Designing a minibinder against SarZ

How does a small protein grip a surface where charged side chains lie among methionine, proline and tyrosine? It must cover the nonpolar atoms without leaving the nearby charges short of water or partners. That is the problem at this site on the HTH-type transcriptional regulator SarZ from Pirellulaceae, which an 83-residue minibinder meets with four strands and a loop. Every structure and outcome here is a computed prediction, not a measurement.

Target sequence: MRGILFLNIFRMNWKKDDLLCFHLGVAMRKISRIYAEGLAAYEVTPAQLFMLSCLACRNGQKPSELAEEVQLDASSMTGLLDRTEKAKLIRRMRDPADRRALRIYLTPQGKETVEQLKPVIMKLQEKVHEDFFGGYSDEQVACFLEILRSAGSSLDRPS

Starting binder: MTKEEIKKKVEEKFKDIIEGISLSEEEDENERAYLLKLKKDGARIYVEMDLNKKKISLAEAENIEYYEKIIEYFKKVFPELKQ

Here is the predicted structure of the unmutated complex.
Amino acid sequence: MRGILFLNIFRMNWKKDDLLCFHLGVAMRKISRIYAEGLAAYEVTPAQLFMLSCLACRNGQKPSELAEEVQLDASSMTGLLDRTEKAKLIRRMRDPADRRALRIYLTPQGKETVEQLKPVIMKLQEKVHEDFFGGYSDEQVACFLEILRSAGSSLDRPS
Amino acid sequence: MTKEEIKKKVEEKFKDIIEGISLSEEEDENERAYLLKLKKDGARIYVEMDLNKKKISLAEAENIEYYEKIIEYFKKVFPELKQ
């Protein structure tokens, strides 16, 4: 009886979406789709735009600093940099004092892209906020976002 | 004037204050970018030019001590640039 109960609980919990990772995954996939669809007419992906926005705040970052900021592994970051440089939105420059090191710079076109897409992003953010947080108070939303921010800090600890 | 010739001129002009200068690796002859690093504090200066629009299209510095002198020299070596 205990074995059957434990098996059913695992299957029910997994299938009933009681797991944190399942709910966060579903939310992220839906949010990502909203941004991807909203940006489809503007030859820029959400990941590219996020990286460009990071560079707009602090230009000349190393690939490793950007990878940490956008939460990508090294191979994914390389692919993002390649596509974005091919689109002429960024430029990889060798560090003058260390030829093995690269520094990533927004181009004028990259800066213009960030500025042109600001109102589009704001509209998409409003849609995501309404679709995701509609029916909740501002206090509930603030609490939820604080829990997520706090959890992200706790998960950065080495295992 | 080629990207390499400009790099060489800038390097010679500011040899006492810059540690080095690198240039963009792309083969686009209408867009040129240079990254300079200062000896004193390691501050970087980034300069991008658009030769089709005949202007410095972007110039940024981590500090401003030598920024104006360097930008004015880039304008000097490209007198047809609109700044």

Each variant carries substitutions in the incumbent, the best binder so far, and is judged against it.

1. Up, down, or flat: predicted binding after Glu26Leu/Arg44Ala? Result: Far down, with no reliable placement on the target. Leucine cannot keep binder Glu26's salt bridge to target Arg91, and alanine is probably too short to rest on target Arg103 as binder Arg44 does. Removing like-charge pairings with target Glu85 and Arg103 apparently does not compensate.

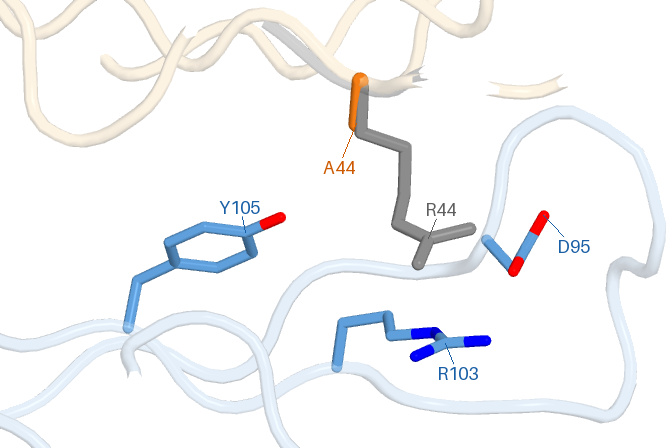
Arg44Ala overlaid on the earlier pose, with the old side chain gray, the new one orange, and target Asp95, Arg103 and Tyr105 blue. Only one of the repeated predictions is pictured each time, with dashes for its possible hydrogen bonds; the text follows the consensus of the predictions, so the two can differ.

2. What happens to modelled binding in the Ile21Leu/Leu35Val variant? Result: It falls sharply, and no convincing complex forms. On the binder's second strand, Leu35 lies against target Met93, Pro96, Arg103 and Tyr105, whereas binder Ile21 only grazes target Pro96. The shorter valine may underfill this patch, though the two substitutions cannot be separated.

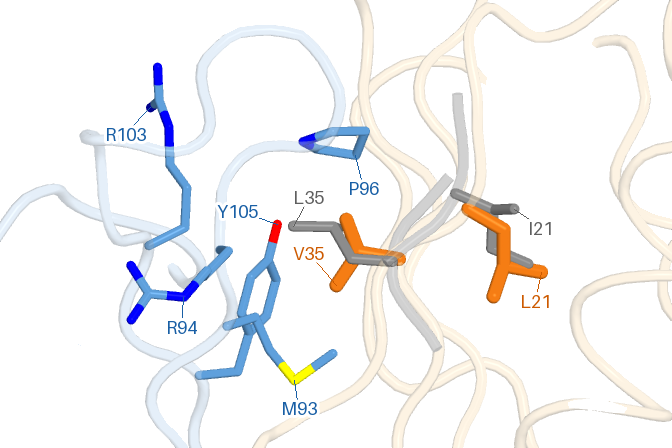
Ile21Leu/Leu35Val overlaid on the earlier pose, beside target Met93, Pro96, Arg103 and Tyr105.

3. Is the Glu26Asp/Arg44Phe/Phe78Ala variant predicted to bind more strongly? Result: Yes, and it becomes the incumbent, with all three substitutions carried forward. On the binder's third strand, Phe44 replaces a positive charge beside target Arg103 with a ring that lies against that arginine and target Asp95 and Pro96, plausibly trading repulsion for packing. Binder Asp26 keeps the salt bridge to target Arg91, although binder Tyr46 loses its hydrogen bond there. Binder position 78, in a helix, makes no lasting target contact before or after. No substitution can claim the gain alone.

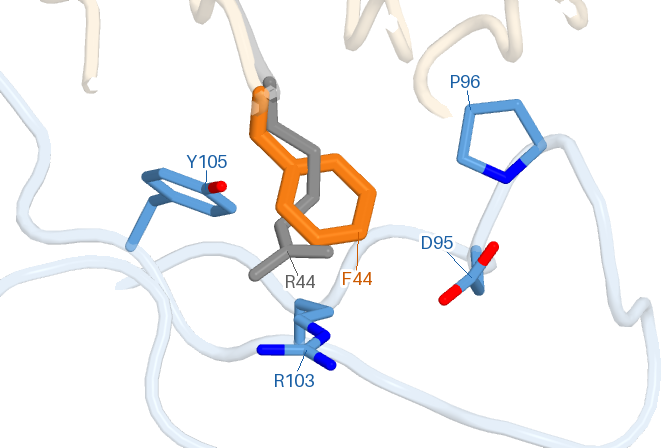
Arg44Phe with target Asp95, Pro96, Arg103 and Tyr105.

4. What is the expected affinity change for Ile21Gly/Ser22Glu? Result: A decrease. On the binder's first strand, Glu22 still touches target Arg94 and Pro96 but lacks serine's hydrogen bond to the Arg94 backbone. Binder Gly21, like isoleucine, only brushes that proline, but its flexibility may loosen the strand.

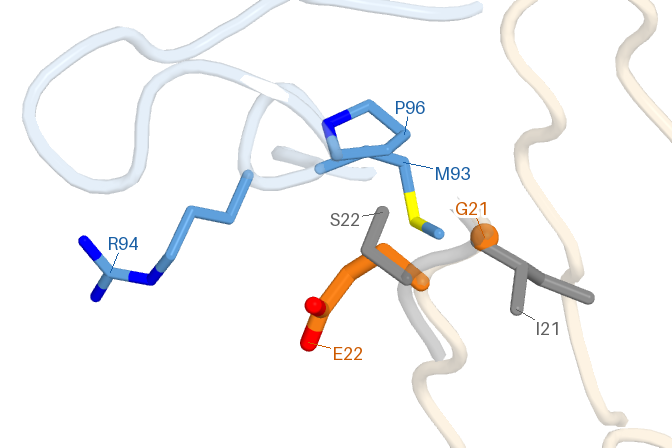
Ile21Gly/Ser22Glu with target Met93, Arg94 and Pro96.

5. Up, down, or flat: predicted binding after Ser22Thr/Asp26Val/Leu58Val? Result: Steeply down, leaving the docking uncertain. Valine cannot reproduce binder Asp26's salt bridge to target Arg91. Threonine's extra methyl may disturb the hydrogen bond to target Arg94, and shortening binder Leu58 on the fourth strand may loosen its fit against target Pro108 and Lys111.

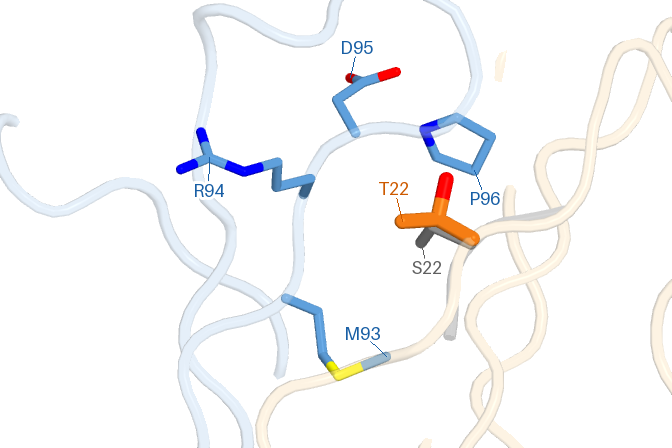
Ser22Thr overlaid on the earlier pose, beside target Met93, Arg94 and Pro96.

6. What happens to computed binding with Tyr46Val/Leu58Tyr? Result: It drops a long way. Binder Val46 still reaches target Tyr105 but loses the ring's contact with target Met93. Binder Tyr58 gains a hydrogen bond to target Lys111 while leaving target Pro108. One new polar contact seems a poor exchange for the lost nonpolar packing.

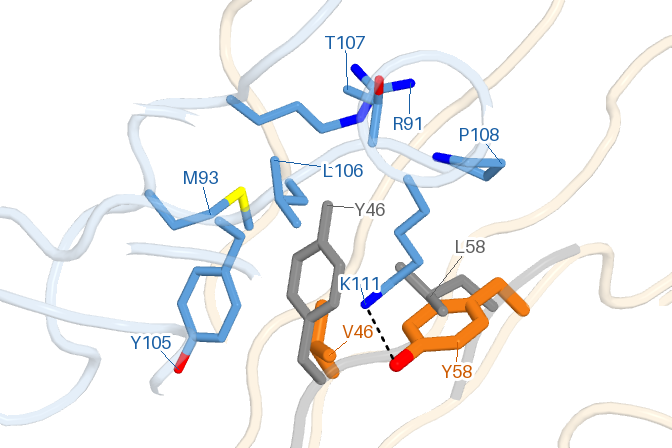
Tyr46Val/Leu58Tyr with target Met93, Tyr105, Pro108 and Lys111.

7. Is Ser22Val/Ser24Ile/Ser57Met predicted to bind more strongly? Result: No, far more weakly, and its position on the target is unresolved. In the incumbent, Ser22 hydrogen-bonds to target Arg94, loop residue Ser24 sits against target Arg91 and Met93, and Ser57 skims target Pro108. Larger nonpolar side chains remove the hydroxyls and may crowd these places.

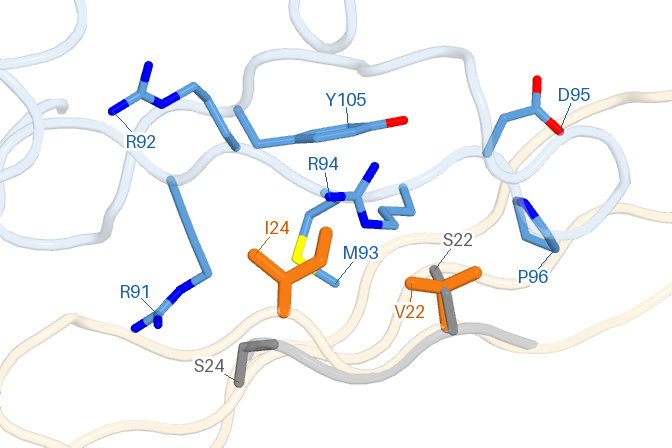
Ser22Val/Ser24Ile overlaid on the earlier pose, beside target Arg91, Met93 and Arg94.

8. What is the expected affinity change for Glu25Ala/Leu35Met/Tyr46Arg? Result: A large decrease, with no dependable bound arrangement. Alanine removes the acid that pairs with target Arg94. Binder Leu35 and Tyr46 both cover target Met93 and Tyr105, and a flexible methionine and a charged arginine probably suit that patch less well.

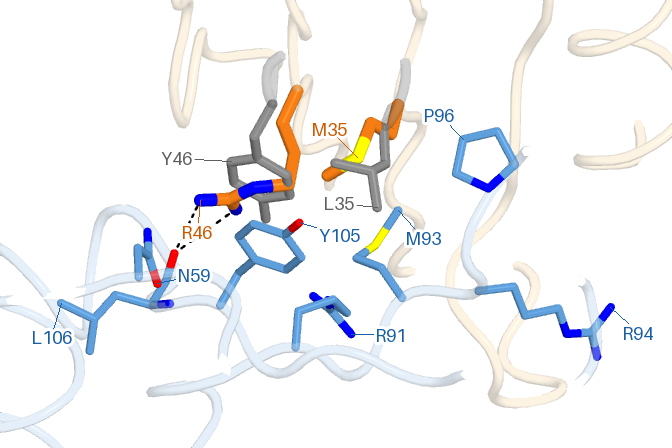
Leu35Met/Tyr46Arg with target Arg91, Met93, Pro96 and Tyr105.

9. Up, down, or flat: predicted binding after Glu19Asp/Asp26Leu? Result: Far down, and the new contacts cannot be trusted. Shortening binder Glu19 may cost its contact with target Ala97. Binder position 26 again loses the charge that pairs with target Arg91, a recurring suspect, though always changed alongside other residues.

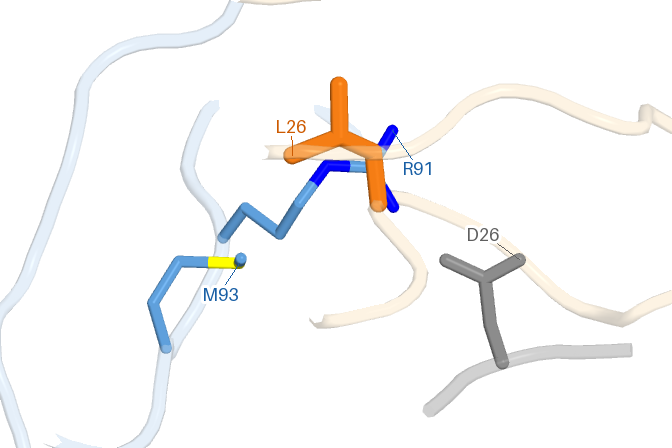
Asp26Leu overlaid on the earlier pose, beside target Arg91 and Met93.

10. What happens to modelled binding with Ser24Ile/Phe44His? Result: It weakens greatly, and the binder finds no clear seat. Histidine keeps a ring, but a smaller, more polar one that may cover target Asp95, Pro96 and Arg103 less well. Equally, isoleucine may be too bulky where binder Ser24 meets target Arg91 and Met93.

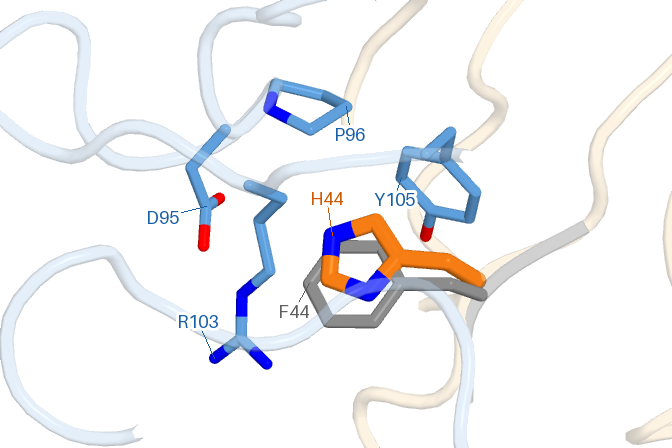
Phe44His overlaid on the earlier pose, beside target Asp95, Pro96 and Arg103.

11. Is Lys37Glu/Leu58Phe predicted to bind more strongly? Result: No, much more weakly, without a credible docked structure. On the binder's second strand, Lys37 pairs with target Asp95 and lies along target Pro96 and Ala97, so reversing its charge likely turns attraction into repulsion. Phenylalanine may also fit poorly in leucine's place against target Pro108 and Lys111.

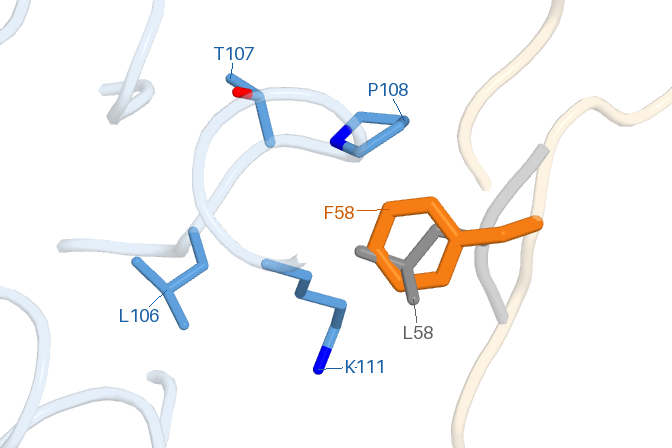
Leu58Phe with target Thr107, Pro108 and Lys111.

12. What is the expected affinity change for Glu25Ala/Glu48Asn/Glu60Lys? Result: A decrease. The binder gives up salt bridges to target Arg94, Arg91 and Lys111, respectively, and a hydrogen bond to target Asn59. Binder Asn48 still touches target Pro108, but binder Leu58 slips off it. Binder Glu31 gains a backbone hydrogen bond to target Arg91, apparently too little to replace those charge pairs.

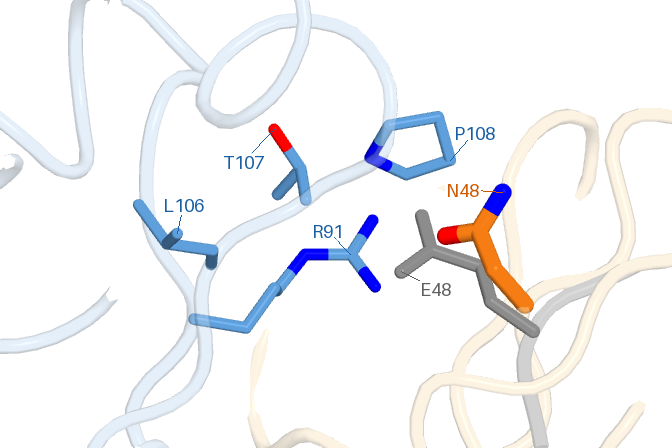
Glu48Asn with target Arg91, Thr107 and Pro108.

13. Up, down, or flat: predicted binding after Gly20Val/Leu35Tyr? Result: Sharply down, with the binding geometry in doubt. Tyrosine may overfill leucine's space among target Met93, Pro96, Arg103 and Tyr105, which, with the valine and methionine variants, suggests that shape matters here. Binder Val20 also adds bulk where glycine scarcely meets target Pro96.

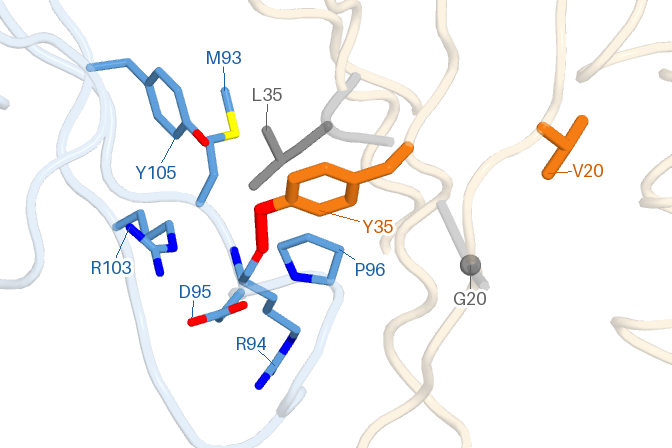
Gly20Val/Leu35Tyr with target Met93, Pro96, Arg103 and Tyr105.

14. What happens to computed binding with Asp26Tyr/Lys37Ile/Phe44Gln? Result: It falls heavily, and no well-defined complex emerges. The binder loses the charges that pair with target Arg91 and Asp95, along with the ring over target Pro96 and Arg103. Any of these losses could be responsible.

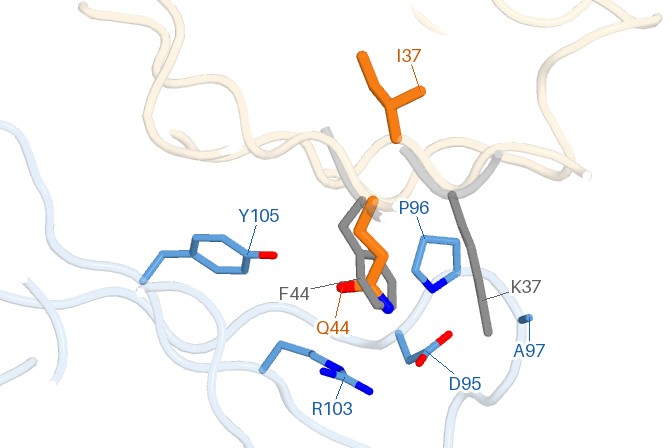
Lys37Ile/Phe44Gln overlaid on the earlier pose, beside target Asp95, Pro96, Ala97 and Arg103.

15. Is Leu23Pro/Glu31Ala predicted to bind more strongly? Result: Yes, and both substitutions pass into the new incumbent. Before and after, binder positions 23 and 31 only graze target Met93 and Arg91, respectively, so their own contacts do not explain the gain. Elsewhere, binder Asp28 settles against target Lys88 and gains a salt bridge to target Arg91, while binder Tyr46 recovers its hydrogen bond to that arginine. Binder Ser22 loses contact with target Pro96, and binder Ser24 with target Arg91. The substitutions flank the acidic loop and may reposition it.

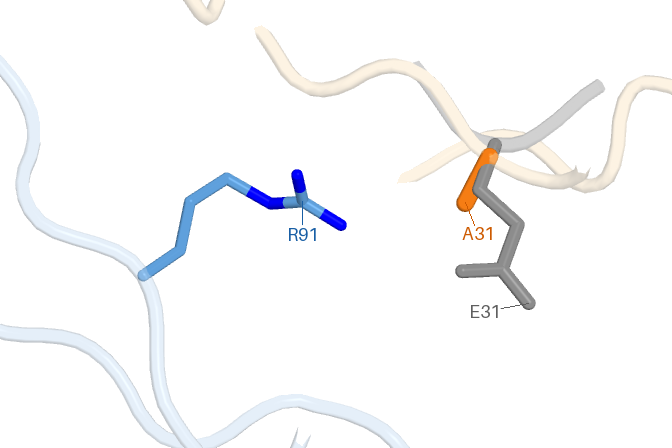
Glu31Ala with target Arg91.

16. What is the expected affinity change for Gly20Phe/Leu58Asp? Result: A large decrease. Binder Phe20 gains contact with target Asp95 and Pro96, and binder Asp58 forms a salt bridge with target Lys111. Yet leucine's packing against target Thr107 and Lys111 disappears, as does that of binder Glu19, Ser22 and Ala33 against target Ala97, Arg94 and Arg91, respectively. The new ring may wedge the surfaces apart, so attractive local contacts can come at the expense of overall fit.

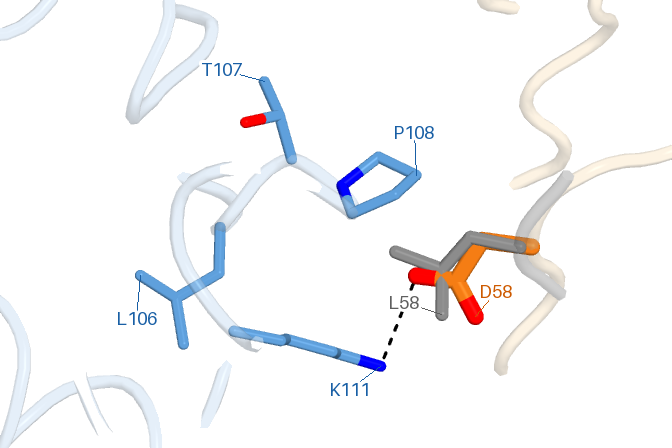
Leu58Asp with target Thr107, Pro108 and Lys111.

The best design overall is variant 15, which carries Leu23Pro/Glu26Asp/Glu31Ala/Arg44Phe/Phe78Ala. It is predicted to bind far better than the starting binder, through a confidently modelled interface.

Final binder: MTKEEIKKKVEEKFKDIIEGISPSEDEDENARAYLLKLKKDGAFIYVEMDLNKKKISLAEAENIEYYEKIIEYFKKVAPELKQ

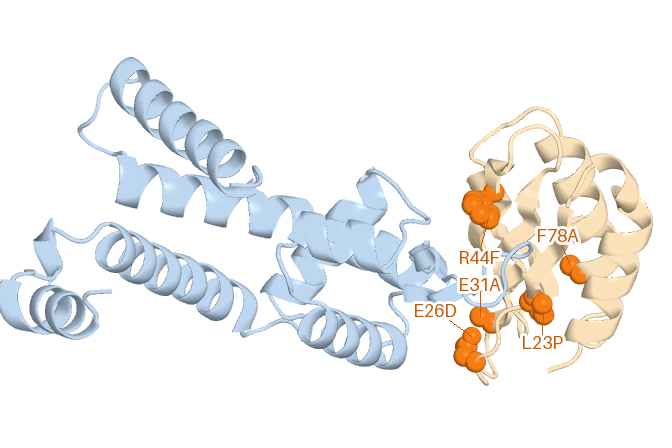
The final complex, with the target pale blue, the binder pale orange, and side chains that differ from the start as orange spheres.

What, then, does this target want? Because substitutions always come in groups here, each preference is an inference. At the centre, the predictions favor leucine at binder position 35, phenylalanine at 44 and tyrosine at 46, together covering target Met93, Pro96, Arg103 and Tyr105. To one side, they favor binder Leu58 against target Pro108.

Around that packing, they favor complementary charges: binder Glu25 for target Arg94, binder Asp26, Asp28 and Glu48 for target Arg91, binder Glu60 for target Lys111, and binder Lys37 for target Asp95. Small residues suit binder positions 20, 22 and 24, with Ser22 hydrogen-bonding to the target backbone, while binder Pro23 and Ala31 are favored as a pair. The predictions argue against stripping or reversing the paired charges, reshaping the two leucines, and crowding the small positions with bulky side chains.